# Nanobody changes at the ribonuclease P protein interface

The target is the ribonuclease P protein component from a Gammaproteobacteria bacterium.

Target sequence: MAGLAHDFPVTRRLHERATYDWVFKHTEYRHHDKCFMVLASRGKSEQGRLGVIVGKSNINKAVCRNRFKRITREAFRKTSNHYLDIIVLAKSQGDSLSKQDLCERLTLAFNKLIQKSEDKRDQALRD

Starting nanobody, numbered sequentially along the chain: QVQLQESGGGLVQAGGSLRLSCAASGSTLSDYLVGWYRQAPGKEREFVAGILLDDFTVYADSVKGRFTISRDNAKNTVYLQMNSLKPEDTAVYYCAVASYSLVLDLVNGGGYGFYWGQGTQVTVSS

In silico complex, binder last:
Amino acid sequence: MAGLAHDFPVTRRLHERATYDWVFKHTEYRHHDKCFMVLASRGKSEQGRLGVIVGKSNINKAVCRNRFKRITREAFRKTSNHYLDIIVLAKSQGDSLSKQDLCERLTLAFNKLIQKSEDKRDQALRD
Amino acid sequence: QVQLQESGGGLVQAGGSLRLSCAASGSTLSDYLVGWYRQAPGKEREFVAGILLDDFTVYADSVKGRFTISRDNAKNTVYLQMNSLKPEDTAVYYCAVASYSLVLDLVNGGGYGFYWGQGTQVTVSS
């Protein structure tokens, strides 16, 4: 199944350790939810990138952690083009929502942060 | 190079409380992930609690509701408040500091590449 890795062509993962360090230290945008937190900083990639942090201490069962990651990646894949490096941190309530509800909340969170970044960019261009 | 000094350990009766401190010099702790780990005799070191952000903390299931990790940035110190102590909590407790690049290692209970303190003994008598 060599083509399965290529079936994630828009999957844009934060895999560089230095980029995690950068986003944590230089977070420009934050979104708080009962079930997760989202951090974002302007990245170098035109498509934006996603990191998902789901600790065993927050979501004990591996199947539930993988479900959270999968739903988060699905919501991220649906976003428009942007330049944000985004980190999603699962909270302990992060496996309590239906797939639909979690996806909707994540989508809302991503779109809010993208809009904030576009508004800031538009203001800088006028100045 | 970060230098870490744990303190606050000791002997306490079951049901009692202790507060551990981890004071740092040579680096600003708010720029790092900070975790507490413990190691009982004959057992592997295990994750206890971590602070990723002032408003984002994580706990091992065995200590949830009893232990609280916190940070005082003005004193460059991280604390572990331990309440309702049990004999099973007897261990050497270690403060650990890691770059945010190691966040996945911290949340999964790893410690590779971390800076470790010397440890402080906690003994809970029955």
């Amino acid at each position: 199944m060599a083509g399965l890795a290529h079936d994630f062509p828009v999957t844009r993962r934060l895999h560089e350790r230095a980029t995690y360090d950068w986003v944590f230290k230089h977070t420009e945008y934050r979104h708080h939810d009962k079930c997760f937190m989202v951090l974002a900083s302007r990245g170098k990639s035109e498509q934006g990138r996603l990191g998902v942090i789901v600790g065993k201490s927050n979501i004990n069962k591996a199947v539930c952690r993988n479900r959270f990651k999968r739903i988060t990646r699905e919501a991220f894949r649906k976003t428009s083009n942007h330049y944000l490096d985004i980190i999603v941190l699962a909270k302990s309530q992060g496996d309590s929502l239906s797939k639909q509800d979690l996806c909707e909340r994540l989508t809302l969170a991503f779109n809010k942060l993208i809009q904030k970044s576009e508004d800031k960019r538009d203001q800088a261009l006028r100045d | 190079q970060v230098q870490l000094q744990e303190s606050g350990g000791g002997l306490v009766q079951a049901g009692g409380s202790l507060r551990l401190s981890c004071a740092a010099s040579g680096s600003t702790l708010s720029d790092y992930l900070v975790g507490w780990y413990r190691q009982a005799p004959g057992k592997e070191r295990e994750f206890v609690a971590g602070i990723l952000l002032d408003d984002f903390t994580v706990y091992a299931d065995s200590v949830k509701g009893r232990f609280t990790i916190s940070r005082d940035n003005a004193k460059n110190t991280v604390y572990l408040q331990m309440n309702s102590l049990k004999p099973e909590d007897t261990a050497v407790y270690y403060c650990a500091v890691a770059s945010y690049s190691l966040v996945l290692d911290l949340v999964n209970g790893g410690g590779y590449g971390f800076y470790w303190g010397q440890g402080t003994q906690v003994t809970v008598s029955s």

All structures and binding effects here are predictions, obtained by evaluating computer-built interfaces and not by measurement.

## CDR3 and its surroundings

Ser101Arg + Asp105Ile is strongly disfavored by the calculation, and the mutant has no reliable binding pose. In the starting design, both CDR3 residues engage Arg17 on a target helix: Ser101 through packing and a backbone hydrogen bond, Asp105 through a salt bridge. Removing the acid while adding a positive charge plausibly turns attraction into repulsion. The starting design remains the incumbent, the best design so far.

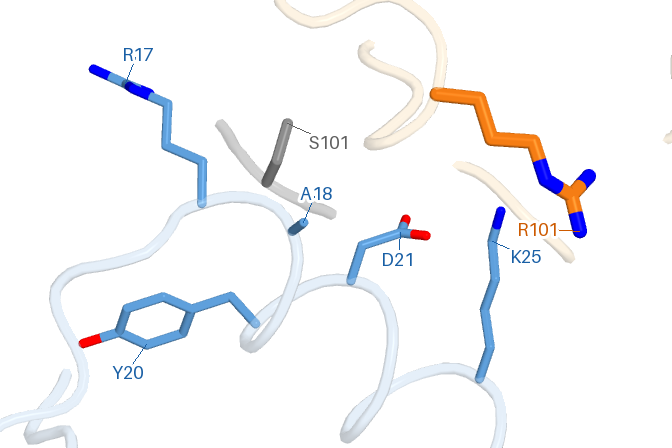
Ser101Arg overlaid on the earlier pose near target Arg17 and Asp21, with the old side chain gray, the new one orange and target residues blue. Only one of the repeated predictions is pictured each time, with dashes for its possible hydrogen bonds; the text goes by what most predictions agree on, which may be fewer bonds.

With Asp31Asn + Val107Ile, the modelled interaction gets weaker. Asp31 in CDR1 only grazes target Lys25, and Asn31 makes no lasting contact. Ile107 lies against target Ile53 and Gly55, just as valine does. Elsewhere, binder Ser101 gains contact with target Asp21 while binder Tyr100 loses Lys25. Losing a negative charge near a lysine may matter, but neither change is tested alone and both are dropped.

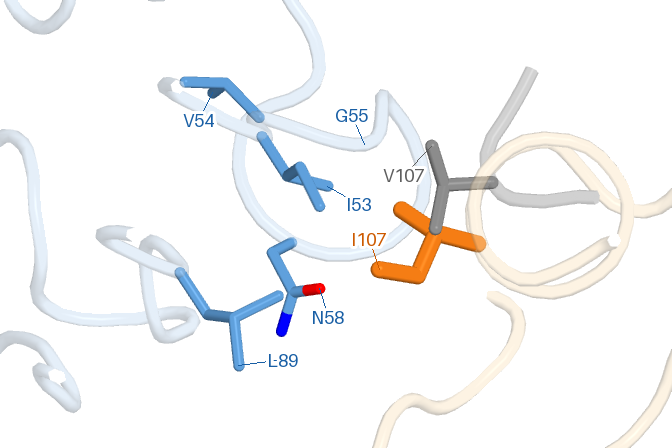
Val107Ile beside target Ile53, Val54 and Gly55.

Tyr112Arg is expected to enhance affinity. Neither side chain at this CDR3 position touches the target consistently, so direct contacts do not explain the gain. Binder Asn108 now packs against target Lys56 and binder Tyr100 loses its contact with target Lys25, which may reflect a small adjustment of the loop. This mutant becomes the incumbent.

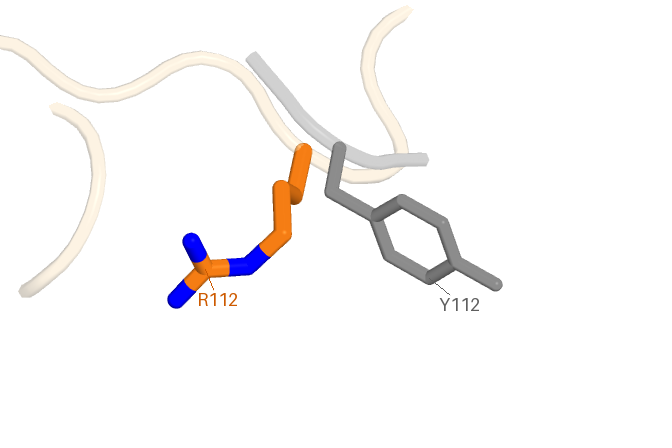
Tyr112Arg, with the old binder overlaid on the new pose and no target residue near enough to show.

## CDR2 and CDR3 around target Phe24

Leu53Pro + Leu106Glu is predicted to reduce affinity sharply, leaving no dependable pose. In the incumbent, Leu53 of CDR2 rests on target Phe24 and Leu39, a hydrophobic patch where helix meets strand. Leu106 of CDR3 has no stable target contact. Proline could distort CDR2 and cover the patch poorly, although the new charge at 106 may also contribute.

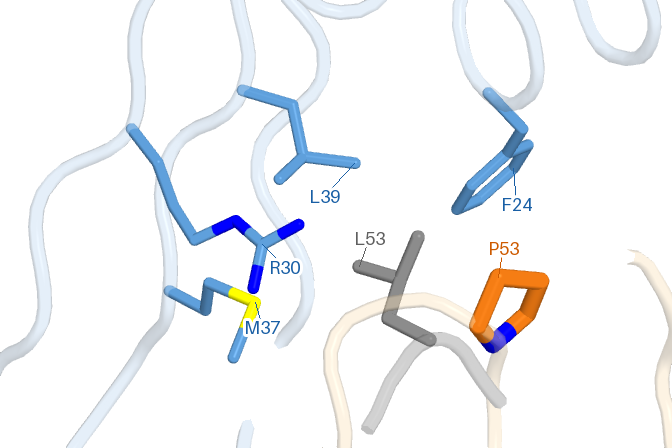
Leu53Pro overlaid on the earlier pose near target Phe24 and Leu39.

For Asp105Val + Val107Gln, the modelled interaction is much weaker and the placement of the binder becomes uncertain. Valine cannot reproduce the salt bridge from Asp105 to target Arg17. The incumbent's Val107 packs against target Ile53 and Gly55, and its backbone hydrogen-bonds to the target loop at Lys56 and Ser57. A longer, polar glutamine may fit that spot badly.

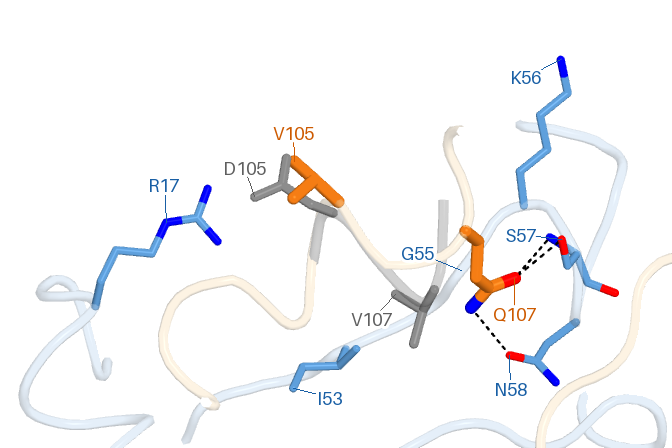
Asp105Val and Val107Gln with target Arg17, Ile53 and the Gly55 to Asn58 loop.

The Val58His + Tyr100Trp mutant is heavily disfavored by the calculation, which finds no convincing complex. Binder Val58, in CDR2, normally touches target Ser57. Binder Tyr100 lies against target Asp21 and Phe24 and makes a backbone hydrogen bond to Asp21. Tryptophan may be too bulky against the helix, but its effect cannot be separated from that of the histidine.

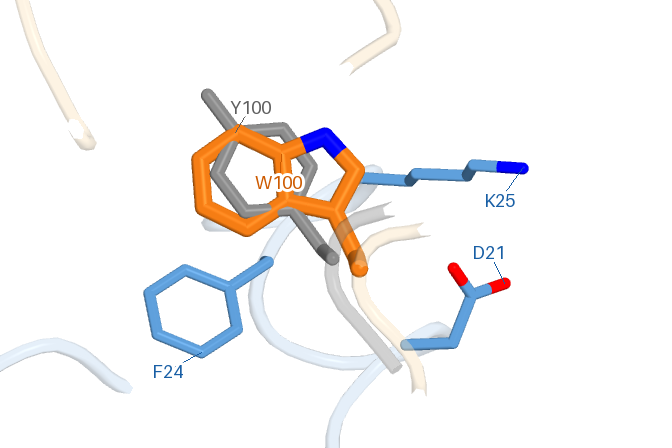
Tyr100Trp next to target Asp21, Phe24 and Lys25.

Leu53Tyr + Phe56Leu is expected to lower affinity greatly, and no trustworthy pose emerges. The ring of binder Phe56, in CDR2, spans target Met37, Leu89, Ala90 and Lys91. Leucine is still hydrophobic but offers less flat surface, while tyrosine at binder position 53 may crowd target Phe24 and Leu39. Moving the aromatic ring from one site to the other does not appear to be an even trade.

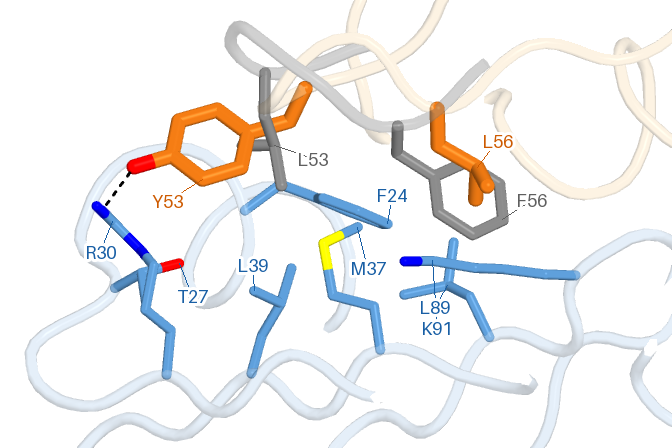
Leu53Tyr and Phe56Leu among target Phe24, Met37, Leu39, Leu89 and Lys91.

Tyr100Glu + Leu104Glu makes the modelled interaction far weaker, with the binding geometry unresolved. The incumbent uses Tyr100 to cover target Asp21 and Phe24, and Leu104 to cover target Ile53. Glutamates would bring charge onto nonpolar surface, and the one at 100 would also face an acidic residue. A likely lesson is that the target's many basic residues do not make an acid welcome everywhere.

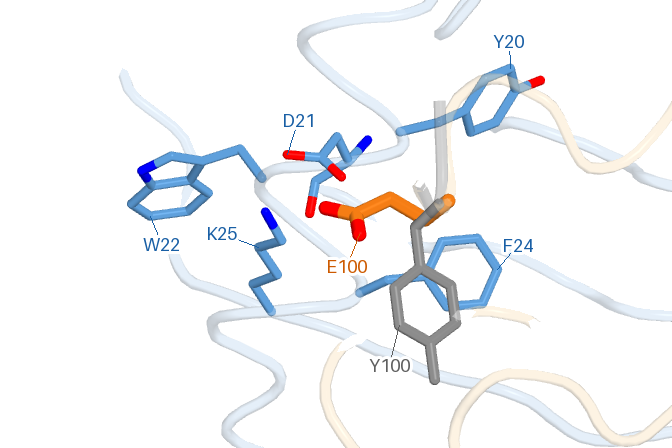
Tyr100Glu overlaid on the earlier pose near target Asp21, Phe24 and Lys25.

Tyr100Phe leaves predicted affinity essentially unchanged. Phenylalanine keeps the packing on target Asp21 and Phe24 and adds Lys25, though the backbone hydrogen bond to Asp21 is no longer seen. Binder Asp55 also comes to rest on target His32. This single change suggests that the tyrosine hydroxyl is dispensable as long as the ring remains. With no clear gain, the incumbent keeps Tyr100.

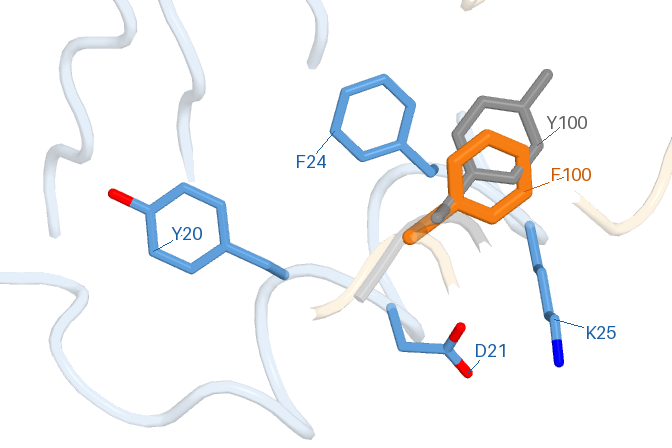
Tyr100Phe alongside target Tyr20, Asp21, Phe24 and Lys25.

Tyr100His + Leu106Tyr is strongly disfavored in the calculation and does not settle into a credible pose. Histidine is smaller and more polar than either ring tolerated at 100, so it may cover target Phe24 less well. Binder Leu106 has no regular target contact to lose, but a tyrosine there could disturb the shape of CDR3.

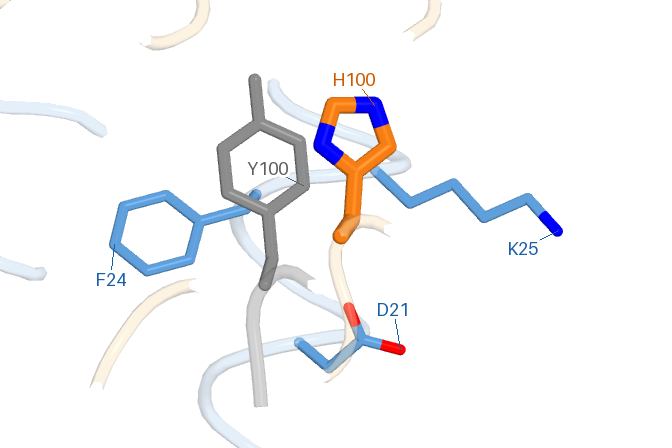
Tyr100His facing target Asp21, Phe24 and Lys25.

With Leu53Gln + Phe56Ile, predicted affinity falls steeply and the complex is poorly defined. Glutamine brings a polar group to the leucine's site on target Phe24 and Leu39. Isoleucine removes the ring that lies across target Met37, Leu89, Ala90 and Lys91. This mutant alone cannot show which change is responsible.

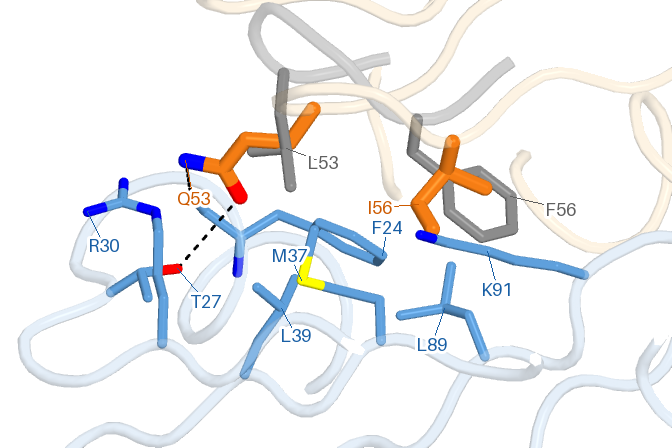
Leu53Gln and Phe56Ile near target Phe24, Thr27, Met37, Leu39 and Leu89.

The Leu52Ala + Phe56Leu pair also gives a much weaker modelled interaction, without a secure pose. Binder Leu52 packs against target Phe24, and alanine probably falls short of it. Together with the loss of the Phe56 ring, this thins the hydrophobic face of CDR2 in both places.

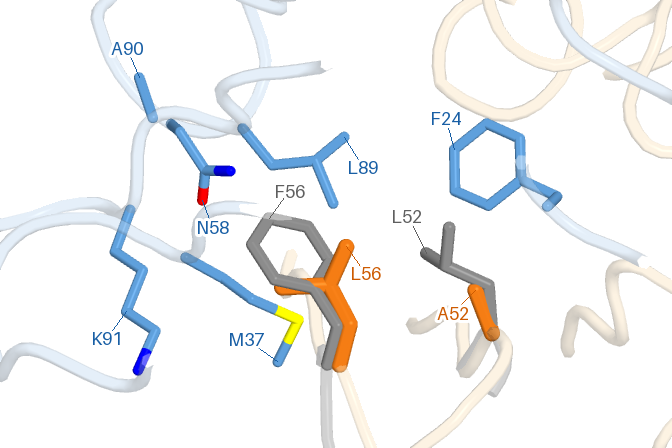
Leu52Ala and Phe56Leu overlaid on the earlier pose near target Phe24, Met37 and Leu89.

Asp55Ser + Leu104Pro is expected to reduce affinity by a large margin, and its pose is unreliable. Binder Asp55 only brushes target Arg30, His32 and Met37, whereas binder Leu104 packs against target Ile53. Proline could both give up that packing and bend CDR3, though the missing charge near Arg30 may count too. The incumbent still carries only Tyr112Arg.

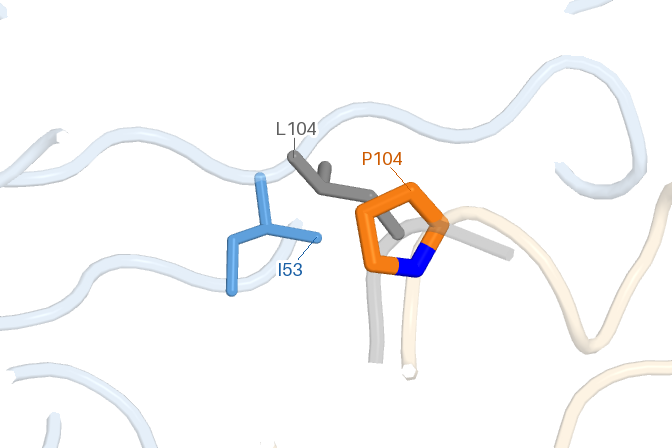
Leu104Pro overlaid on the earlier pose beside target Ile53.

## CDR2 and the target strands

Leu53Gln + Tyr59His is favored by the calculation. Binder Gln53 retains the packing on target Phe24 and Leu39 and adds hydrogen bonds to the Phe24 backbone and to Thr27. Its neighbor Asp54 gains a salt bridge with target Arg30, along with packing and a hydrogen bond at His32. Binder His59 just skims target Ser57 and Asn58, much as tyrosine skims Ser57.

Glutamine seems to suit the rim of the patch, where its stem can pack and its amide finds partners, although the two changes share the credit. Its tolerance here also points to Phe56Ile as the likelier problem in the earlier Gln53 mutant. Both changes enter the incumbent.

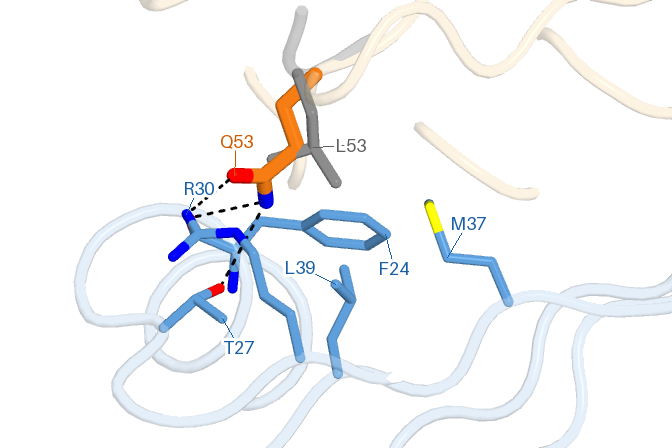
Leu53Gln with target Phe24, Thr27 and Leu39.

Asp54Asn is predicted to reduce affinity. The incumbent's Asp54 packs against target Arg30, His32 and Met37, with a salt bridge to Arg30 and a hydrogen bond to His32. Asparagine keeps only packing and a hydrogen bond with Arg30, and binder Gln53 loses contact with target Leu39. Since the two side chains are nearly the same size, this single change suggests that the negative charge matters. Asp54 stays.

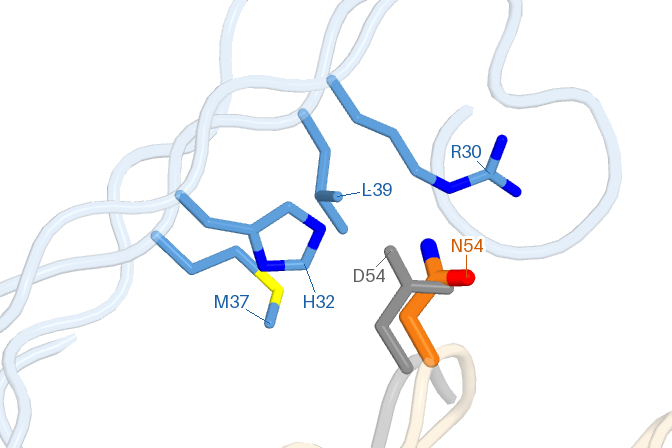
Asp54Asn beside target Arg30, His32 and Met37.

## The target helix and flanking contacts

Under Ser101Pro, the modelled interaction weakens drastically and no well-defined pose remains. In the incumbent, Ser101 packs against target Arg17 and uses its backbone to hydrogen-bond with Arg17 and Asp21. Proline has no backbone NH to donate and restricts the conformation of the loop, either of which could undo this attachment to the helix. The change is not kept.

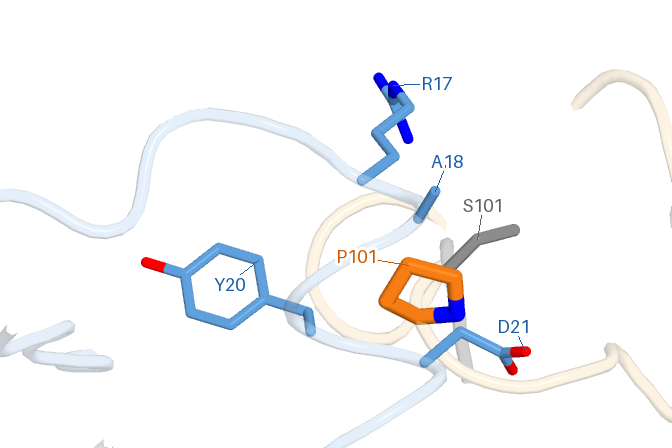
Ser101Pro overlaid on the earlier pose near target Arg17, Tyr20 and Asp21.

Asp54Glu + Val58Tyr is expected to enhance affinity. Binder Glu54 preserves the salt bridge to target Arg30, the hydrogen bond to His32 and the packing on both and on Met37. Binder Tyr58 rests on target Asn58, where valine touches both Ser57 and Asn58, and binder Phe56 loses target Ala90. The contacts offer no clear reason for the gain, though a longer acid or a broader ring might fit better. The mutant becomes the incumbent.

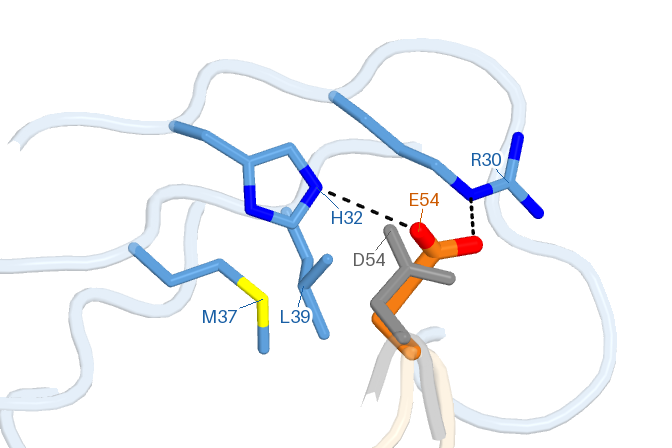
Asp54Glu with target Arg30, His32 and Met37.

Tyr58Val + Val103Pro is strongly disfavored by the calculation, and the binder adopts a different pose. The incumbent's Val103 sits among target Tyr20, Phe24 and Ile53, but Pro103 holds no steady contact. Binder position 58 moves from target Asn58 to Asp21, Phe24 and Lys25 on the helix. Earlier incumbents accommodate Val58 in the original pose, so proline is the more probable cause. Neither change is carried forward.

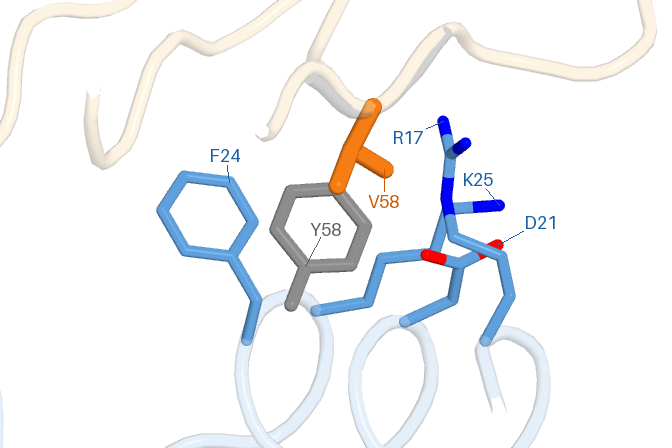
Tyr58Val near target Asp21, Phe24 and Lys25, with the old binder overlaid on the new pose.

## The resulting design

The best design carries Leu53Gln + Asp54Glu + Val58Tyr + Tyr59His + Tyr112Arg. Its predicted affinity is far above that of the starting nanobody, and its interface is modelled with confidence.

Final sequence: QVQLQESGGGLVQAGGSLRLSCAASGSTLSDYLVGWYRQAPGKEREFVAGILQEDFTYHADSVKGRFTISRDNAKNTVYLQMNSLKPEDTAVYYCAVASYSLVLDLVNGGGRGFYWGQGTQVTVSS

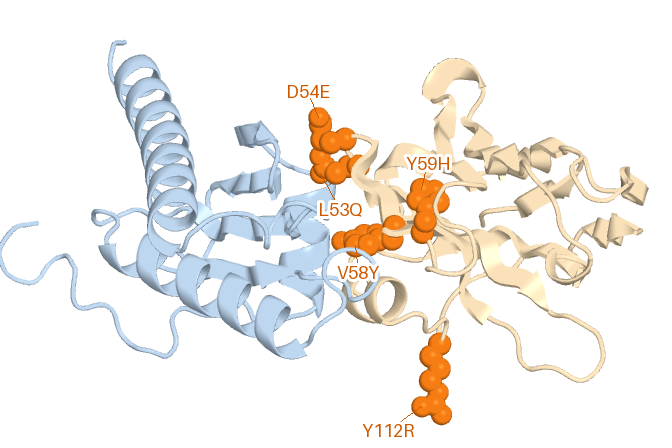
The whole final complex, with the target pale blue, the binder pale orange and side chains that differ from the start as orange spheres.

## What the target wants from a binder

The predictions favor hydrophobic cover for target Phe24 and Ile53, supplied by binder Leu52, Val103, Leu104 and Val107 and by a tyrosine or phenylalanine at 100. They also favor keeping binder Phe56 over target Met37, Leu89 and Lys91. Every mutant with an aliphatic replacement there fares much worse, although each carries a second change.

Around this core, the calculation prefers polar groups with specific partners. Binder position 54 calls for an acid facing target Arg30 and His32, and Asp105 supplies another facing Arg17. Glutamine at binder position 53 combines packing with hydrogen bonds to target Phe24 and Thr27. Binder Ser99, Tyr100 and Ser101 hold the helix at Arg17 and Asp21, while framework Lys64 bonds to the backbone of target Ser57. Tyr58, His59 and Arg112 belong to favored mutants, but their structural roles are less clear.

The predictions argue against proline at 101 and against neutralizing the acid at 54. With less certainty, because the evidence comes from paired changes, they also disfavor proline at 53, 103 or 104, losing Asp105, shrinking Leu52, and placing charges on the hydrophobic contacts at 100 and 104.